Side-chain replacements in an antibody Fv modelled against ISG15

An arginine, lying beside a second arginine in a helix, formed the centre of the site on the target, the ubiquitin-like protein ISG15 from Diadema. In the starting antibody Fv, residues from both VH and VL gathered around it. All structures and binding effects described here were computed, and none was tested experimentally.

Target sequence: MSSNKKHPPGGNRGNEPDRKRPVPIRINNAGRTTTVDVDLGTSQDQFLDIVSDHLDIARRQMYLTFESKPLSGMASLADAGIKENGTVHVNMRLRGG

Starting Fv: VH: EVKLEESGGGLVQAGGSMKLSCVASGFTFSKSFMNWVRQSPEKGLEWVAEIEKPSKNTATHYAESVKGRFSISRDDSRSTVYLQMNNLRAEDTGIYYCTRILNIDYGEMDYWGQGTSVTVSS VL: DIVLTQSPASLAVSPGQRATISCRPSESVSLLGIQLLNWFQQKPGQPPKLLIYAGSNLESGVPARFTGSGSGTDFSLNIHPMEEDDIAMYFCQQSIGLPLTFGGGTKLEIK

Computed backbone of the complex, before any changes:
């Protein structure tokens, strides 16, 4: 019958620090909050990519802020002072004409 | 040694179609926003279209004057951006430049190709 | 659309003197203190070349005699000292919003 069922083995890594661990970051867009798990070493530019894919909003249509300061460039989320459960705000860019 | 090389321009009758290509080298193409900008003596420099960095729903943007007639696309395996131009008009005449933006925060077009000439005869 | 008004349309400057080119956007191009205005040089038969980004940042390889300044709706490109190699058209460009728009250009000549 189905005697060949195998339980997945528990993949314990033990006490090794293999790499940084993602933490939840809250994304507030127009009063609605969702969460992404992200490593705080992620650059602010890459974070825009992650938020763009998460919300399905074009990068050109928005900019991100943390504590009313823009997130931009190659500095990390940690460099911006973002910590676990920090809230990043999505702001829509105004269009001319 | 960033290089952008446009091709595909020429003479075309009004109402016709033409497809431009721009081959990129010397940088990671998939990290770039790619743009087409055209230039004519009468209108100067005019932004035409932009395609964003790849994503599951890669975004495109168009100047109002070309929306519905032009289509920008990219093939990252060939490091190439395209501009399909349909229902061409005399006002589409100009030199078409391919240019890149790496840093959306500042939006600077730091490298430009030499351009390809498009002439739409009436 | 954001209209960028450049002045003057044409300017003749003696070598060694100061050239000043103005760009005035129809609405602010400042985003949280970041001036989303860029400057380009274009010589005959060549594509535009980036000189200044984000209002005042000098692009790599551009001589320090080029200076960008201003904010919001009032920007300047300054060239001092003027050299013969600086004969070109100069354009400003805003990147705060789509459509991206350019100024009408300023022709710089030797007096």
């Amino acid at each position: 019958m189905s005697s060949n069922k195998k339980h997945p083995p528990g993949g314990n890594r033990g006490n090794e620090p293999d790499r940084k661990r993602p933490v939840p970051i809250r994304i507030n867009n127009a009063g609605r909050t969702t969460t992404v798990d992200v490593d705080l070493g992620t650059s602010q530019d890459q974070f825009l990519d992650i938020v763009s894919d998460h919300l399905d909003i074009a990068r050109r249509q928005m900019y991100l802020t943390f504590e009313s300061k823009p997130l931009s460039g190659m500095a990390s989320l940690a460099d911006a002072g973002i910590k676990e459960n920090g809230t990043v705000h999505v702001n829509m860019r105004l269009r001319g004409g | 040694e960033v290089k952008l090389e446009e091709s595909g321009g020429g003479l075309v009758q009004a109402g016709g179609s033409m497809k431009l290509s721009c081959v990129a080298s010397g940088f990671t193409f998939s990290k770039s926003f790619m743009n087409w900008v055209r230039q004519s003596p009468e209108k100067g420099l005019e932004w035409v279209a932009e395609i964003e960095k790849p994503s599951k729903n890669t975004a495109t943007h168009y100047a109002e004057s070309v929306k519905g007639r032009f289509s920008i696309s990219r093939d990252d395996s060939r490091s190439t951006v395209y501009l399909q131009m349909n229902n061409l008009r005399a006002e589409d005449t100009g030199i078409y430049y391919c240019t890149r933006i790496l840093n959306i925060d500042y939006g600077e077009m730091d490298y430009w190709g030499q351009g390809t000439s498009v002439t739409v005869s009436s | 659309d954001i209209v960028l008004t450049q002045s003057p349309a044409s300017l003749a400057v003696s070598p060694g003197q100061r050239a000043t080119i103005s760009c005035r956007p129809s609405e602010s191009v400042s985003l949280l203190g970041i001036q989303l205005l860029n400057w380009f040089q274009q010589k005959p038969g060549q594509p535009p070349k980036l000189l200044i980004y984000a209002g005042s940042n000098l692009e790599s390889g551009v001589p320090a005699r080029f200076t960008g300044s201003g904010s919001g709706t009032d920007f300047s490109l300054n060239i001092h000292p003027m050299e013969e190699d600086d004969i070109a058209m100069y354009f400003c460009q805003q990147s705060i919003g789509l459509p991206l728009t350019f100024g009408g250009g300023t022709k710089l000549e030797i007096k």

Numbering runs sequentially along each chain rather than following an antibody scheme. Binder residues are marked VH or VL; all others belong to the target. Each mutant was made from, and compared with, the current lead, initially the starting Fv.

1. VH Glu52Phe and VH Ile104Val came first. The CDR-H2 glutamate had contacted Ala58, formed a salt bridge with Arg59 and hydrogen-bonded to the backbone of Arg59 and Arg60; the CDR-H3 isoleucine had rested on Arg60. Predicted affinity was far lower. The pose shifted, with the phenylalanine against both arginines and the valine's backbone bonded to Arg60. Losing the carboxylate was a plausible, though not isolated, cause.

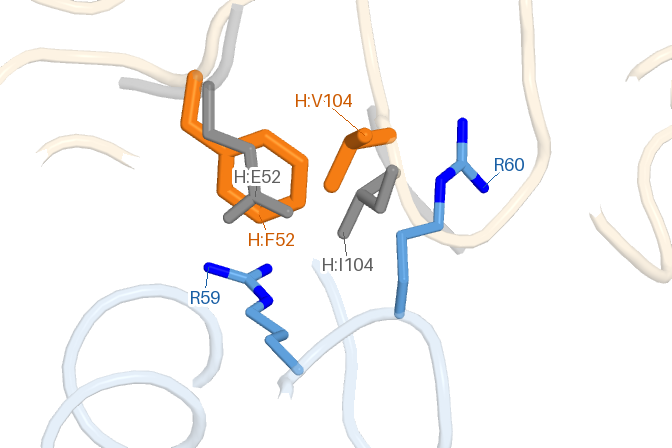
VH Glu52Phe and VH Ile104Val near Arg59 and Arg60, the old binder overlaid on the new pose, with old side chains gray, new ones orange and target residues blue. These views use one predicted model apiece and draw its polar contacts as dashes; the text follows the consensus of the predictions, so the two can differ.

2. VH Lys53Arg was paired with VL Ser95Asp. The CDR-H2 lysine had formed salt bridges with Asp45 and Asp49 and contacted Arg59, while the CDR-L3 serine only grazed Arg60 and Arg93. The mutant ranked about level and was not retained. The arginine preserved both bridges and the aspartate paired with Arg60, but lost contacts with Arg59 and Arg60 may have offset this.

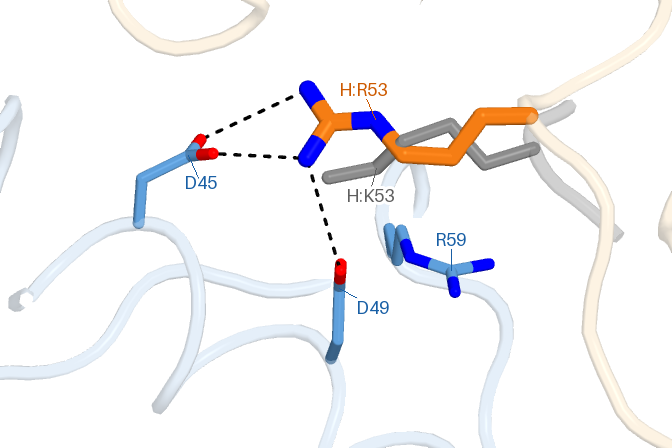
VH Lys53Arg beside Asp45, Asp49 and Arg59.

3. VH Ile104Asp alone replaced the hydrocarbon side chain lying against Arg60. This was expected to hurt binding severely, and no reliable pose emerged. The position apparently needed nonpolar contact with the arginine more than an opposite charge.

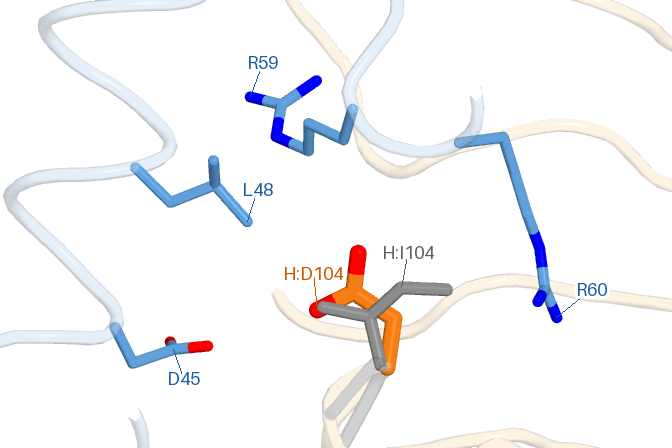
VH Ile104Asp overlaid on the earlier pose, with Asp45, Leu48, Arg59 and Arg60.

4. VH Glu50Gln and VL Leu98Asn altered two partners of Arg60, the first a salt bridge and the second a nonpolar contact. The mutant ranked far lower and could not be placed with confidence. Removing both kinds of support probably unsettled the site.

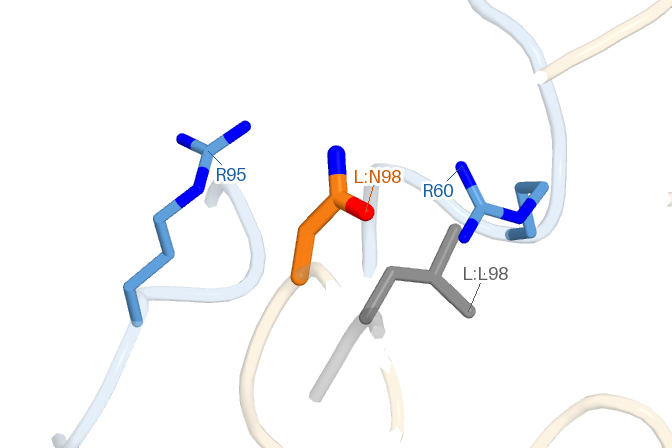
VL Leu98Asn with Arg60 and Arg95.

5. VH Phe33Asp and VL Leu98Gln replaced residues lying against Arg59 and Arg60, respectively. The pair underperformed in silico. Although the aspartate bridged to Arg59 and the glutamine still touched Arg60, VH Glu50 and VH Glu52 lost packing contacts. Polar groups seemed poor substitutes for the nonpolar cover around these arginines.

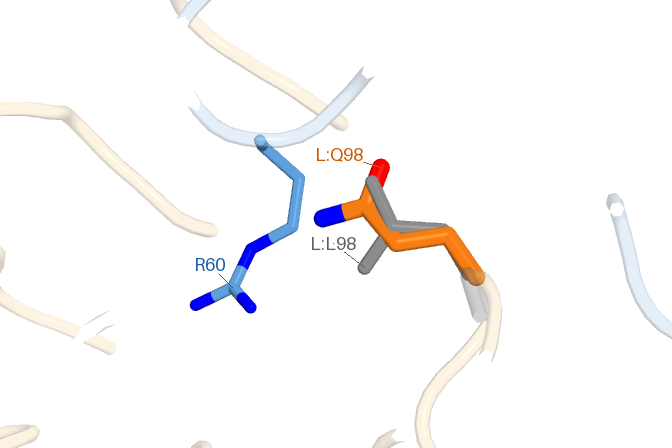
VL Leu98Gln beside Arg60, the old binder overlaid on the new pose.

6. VH Lys53Arg, at the contact with Asp45 and Asp49, returned with VL Leu32Val in CDR-L1, where the leucine had touched Pro70. The combination was predicted to boost binding and became the current lead. The arginine kept both bridges, the valine met Tyr63 as well as Pro70, and the backbone of VL Ser95 and VL Ile96 bonded to Arg93. The smaller valine may have allowed a closer fit, though neither replacement was tested alone.

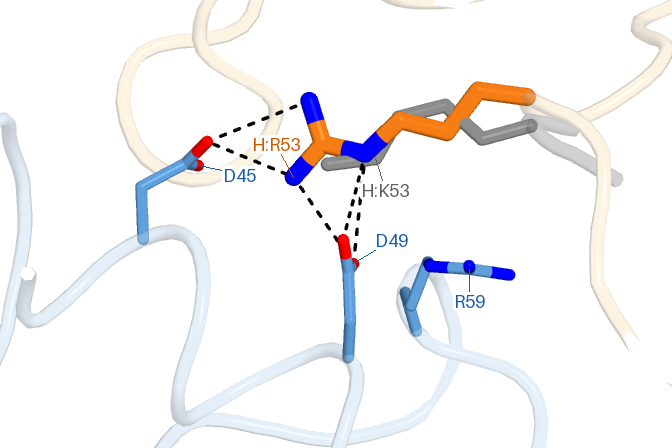
VH Lys53Arg with Asp45, Asp49 and Arg59.

7. VH Arg53Lys reversed the replacement facing the two aspartates, while VH Asp105Asn neutralised a CDR-H3 residue bonded to Ser72 and Arg93. Predicted affinity was lower. The lysine maintained the salt bridges, but the asparagine contacted only Ser72, suggesting that release of Arg93 contributed.

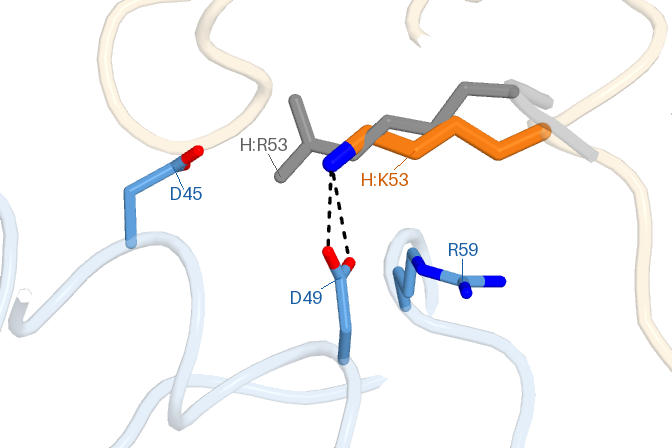
VH Arg53Lys facing Asp45, Asp49 and Arg59.

8. VL Ile96Val and VL Gly97Gln changed adjacent CDR-L3 residues. The isoleucine had touched Leu94 and bonded to Arg93 through its backbone; the glycine had no stable contact. This mutant outperformed the current lead in silico and succeeded it. The valine retained the backbone bond and the glutamine took over Leu94, perhaps fitting the target's C-terminal tail better.

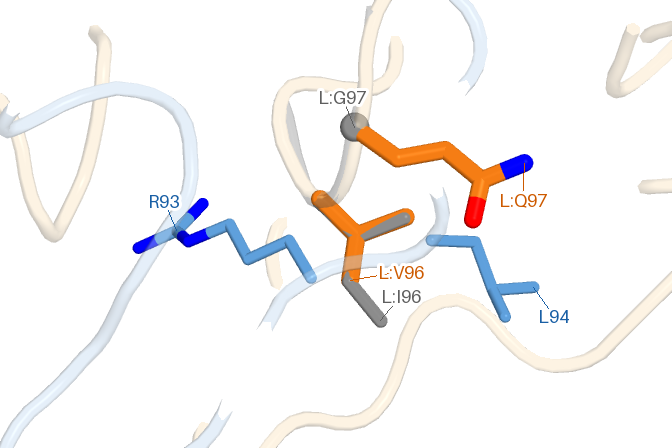
VL Ile96Val and VL Gly97Gln beside Arg93 and Leu94.

9. VH Arg53Pro removed the partner of Asp45 and Asp49, and VL Leu100Ala shortened a side chain touching Arg60. A large loss of binding was predicted, with no dependable pose. Proline lacks a charge and restricts the backbone, while alanine offers little surface, so either could have been responsible.

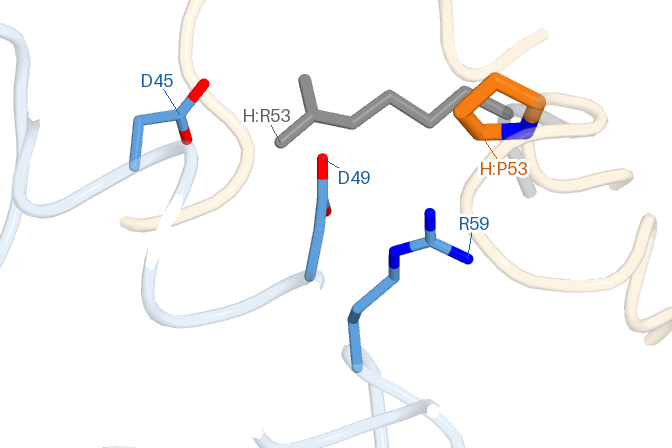
VH Arg53Pro overlaid on the earlier pose, with Asp45, Asp49 and Arg59.

10. VH Arg53Gly, at the same pair of aspartates, accompanied VL Pro99Ser, at a position without persistent target contact. The mutant ranked far lower. The glycine kept the backbone bond to Arg59 but neither salt bridge, and the serine remained unengaged. This pointed to a need for positive charge at VH 53, although altered CDR-L3 geometry could not be excluded.

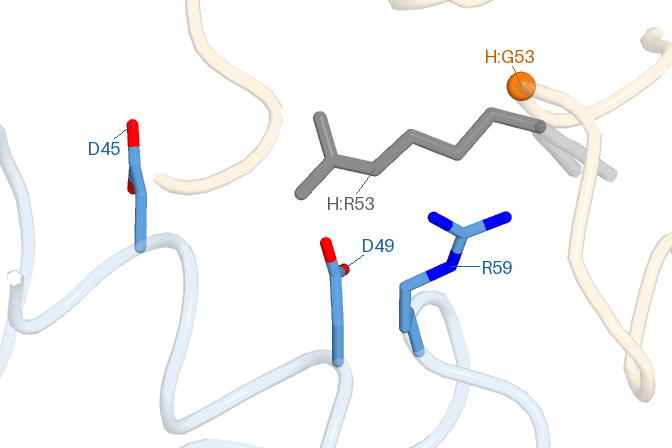
VH Arg53Gly near Asp45, Asp49 and Arg59.

11. VL Ser95Leu and VL Gln97Phe replaced residues that had bonded to Arg93 through the backbone and touched Leu94, respectively. They were expected to hurt binding. The phenylalanine spread across Arg93, Leu94 and Arg95, but the backbone bonds to Arg93 from VL 95 and VH Asp105 disappeared. Added bulk seemingly did not compensate for them.

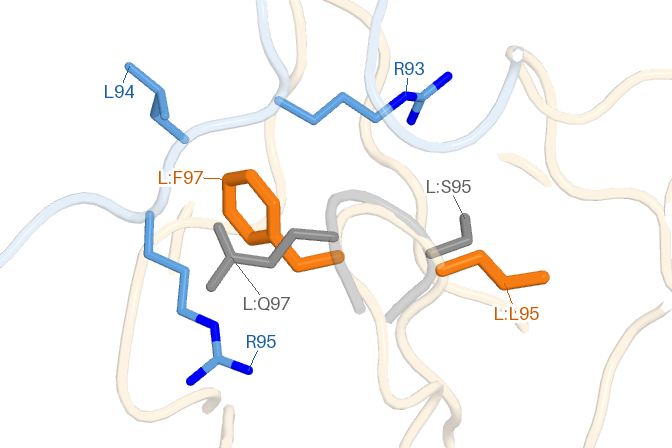
VL Ser95Leu and VL Gln97Phe with Arg93, Leu94 and Arg95.

12. VH Ile101Trp enlarged a residue at the fringe of Arg60, while VL Leu98Asn replaced one resting on it. The mutant underperformed heavily in silico. The tryptophan contacted Arg60 and the asparagine hydrogen-bonded to it, yet the pose moved and VH Glu52 lost contacts with Ala58 and Arg59. Crowding or reduced nonpolar contact from VL may have displaced the binder.

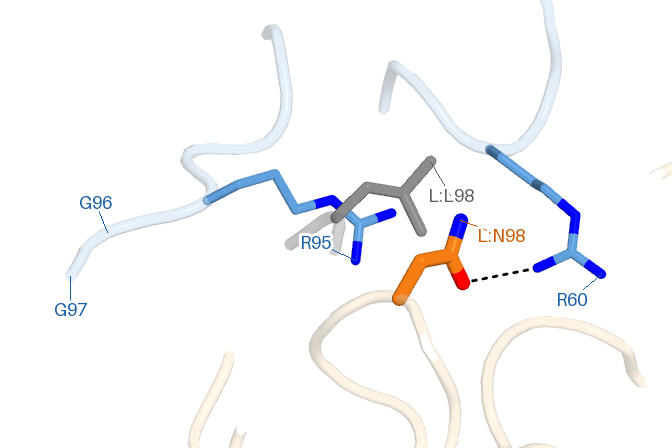
VL Leu98Asn with Arg60, Arg95, Gly96 and Gly97.

13. VH Ile104Asp, at the Arg60 contact, was combined with VH Tyr106Gln, where the tyrosine had brushed Ser72. Predicted affinity was much lower. The glutamine made no lasting contact. The aspartate lay near the like-charged Asp45 and paired with Arg59, which VH Glu52 no longer bridged. Repulsion and competition for Arg59 might also explain mutant 3.

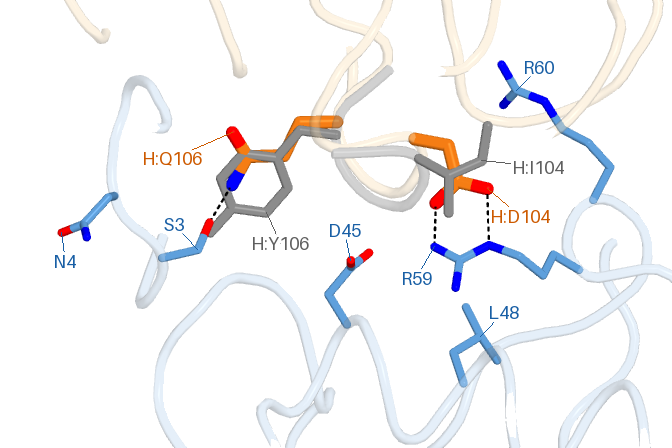
VH Ile104Asp and VH Tyr106Gln near Asp45, Leu48, Arg59 and Arg60, the old binder overlaid on the new pose.

14. VH Asp105Phe alone replaced the aspartate that hydrogen-bonded to Ser72 and formed a salt bridge with Arg93. The mutant ranked higher and became the current lead. The ring lay against Tyr63 and Pro70, its backbone still bonded to Arg93, and VH Ile104 added a similar bond. These gains apparently outweighed losing both that salt bridge and the one from VH Arg53 to Asp45.

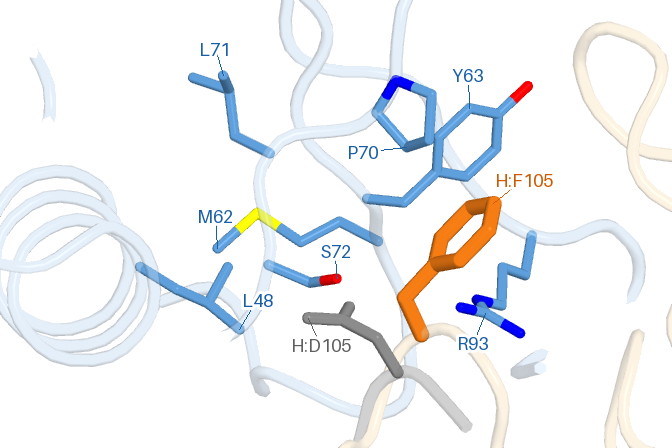
VH Asp105Phe among Leu48, Tyr63, Pro70, Ser72 and Arg93.

15. VH Phe105Glu exchanged the ring on Tyr63 and Pro70 for an acid, alongside VH Gly107Ile at a non-contacting position. The pair was predicted to diminish binding. The glutamate bridged to Arg93 but sat near Asp45, and the isoleucine found no steady partner. Loss of aromatic packing was the likeliest explanation.

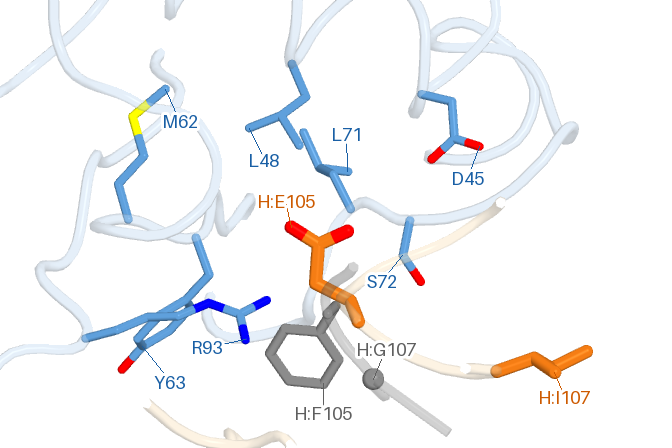
VH Phe105Glu and VH Gly107Ile with Asp45, Tyr63, Ser72 and Arg93.

16. VH Phe105Tyr added a hydroxyl to that ring, and VL Ser95Asp changed a residue whose backbone bonded to Arg93. The mutant ranked lower. The tyrosine contacted Leu48, Tyr63, Leu71 and Ser72 and bonded to the Leu71 backbone, but relinquished Pro70 and Arg93. The aspartate kept its backbone bond and bridged to Arg60. With so much gained, the contacts did not clearly explain the decline.

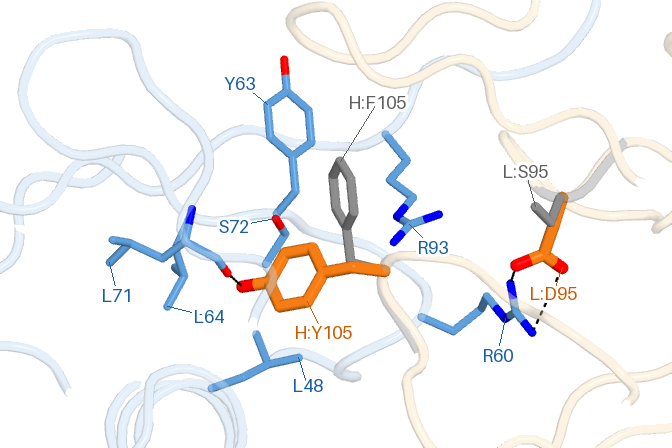
VH Phe105Tyr and VL Ser95Asp near Arg60, Tyr63, Leu71 and Arg93, the old binder overlaid on the new pose.

17. VL Val96Ile restored the original residue at a position bonded to Arg93 through its backbone. Predicted affinity was essentially unchanged, and the valine stayed. The bond persisted, as suited a main-chain interaction, hinting that VL Gln97 had mattered more in mutant 8.

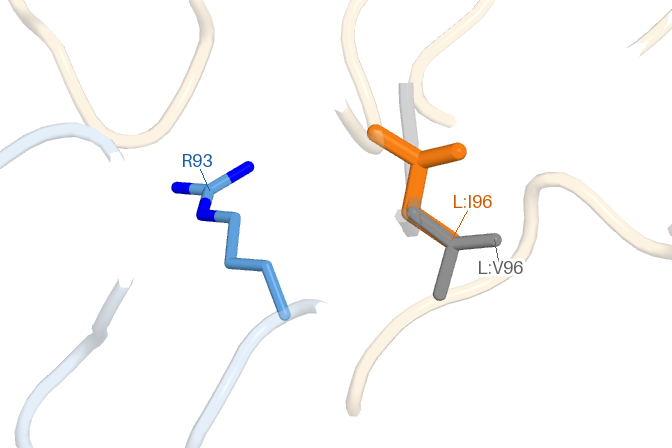
VL Val96Ile beside Arg93.

Mutant 14 was the best design overall and ranked far higher than the starting Fv, with a confidently modelled interface. It carried VH Lys53Arg, VH Asp105Phe, VL Leu32Val, VL Ile96Val and VL Gly97Gln.

Final Fv: VH: EVKLEESGGGLVQAGGSMKLSCVASGFTFSKSFMNWVRQSPEKGLEWVAEIERPSKNTATHYAESVKGRFSISRDDSRSTVYLQMNNLRAEDTGIYYCTRILNIFYGEMDYWGQGTSVTVSS VL: DIVLTQSPASLAVSPGQRATISCRPSESVSLVGIQLLNWFQQKPGQPPKLLIYAGSNLESGVPARFTGSGSGTDFSLNIHPMEEDDIAMYFCQQSVQLPLTFGGGTKLEIK

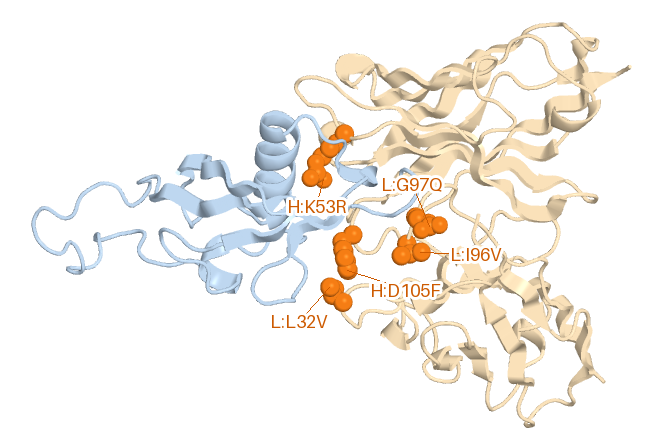
The final complex, with the target pale blue, the binder pale orange and side chains differing from the start as orange spheres.

The predictions favoured surrounding Arg59 and Arg60 with glutamates at VH 50 and VH 52 and nonpolar side chains at VH 33, VH 104, VL 98 and VL 100. They also favoured a cation at VH 53 facing Asp45 and Asp49, and phenylalanine at VH 105 with aliphatic CDR-L1 residues over Tyr63 and Pro70. Arg93 was held by backbone bonds from both CDR3 loops, with valine or isoleucine equally acceptable at VL 96 and glutamine retained at VL 97. Acids at VH 104 or VH 105, amides at VL 98, loss of charge at VH 50, 52 or 53, and bulky replacements at VH 101, VL 95 or VL 97 appeared best avoided. Only the preferences at VH 104, VH 105 and VL 96 rested on single replacements; the rest were inferred from paired changes.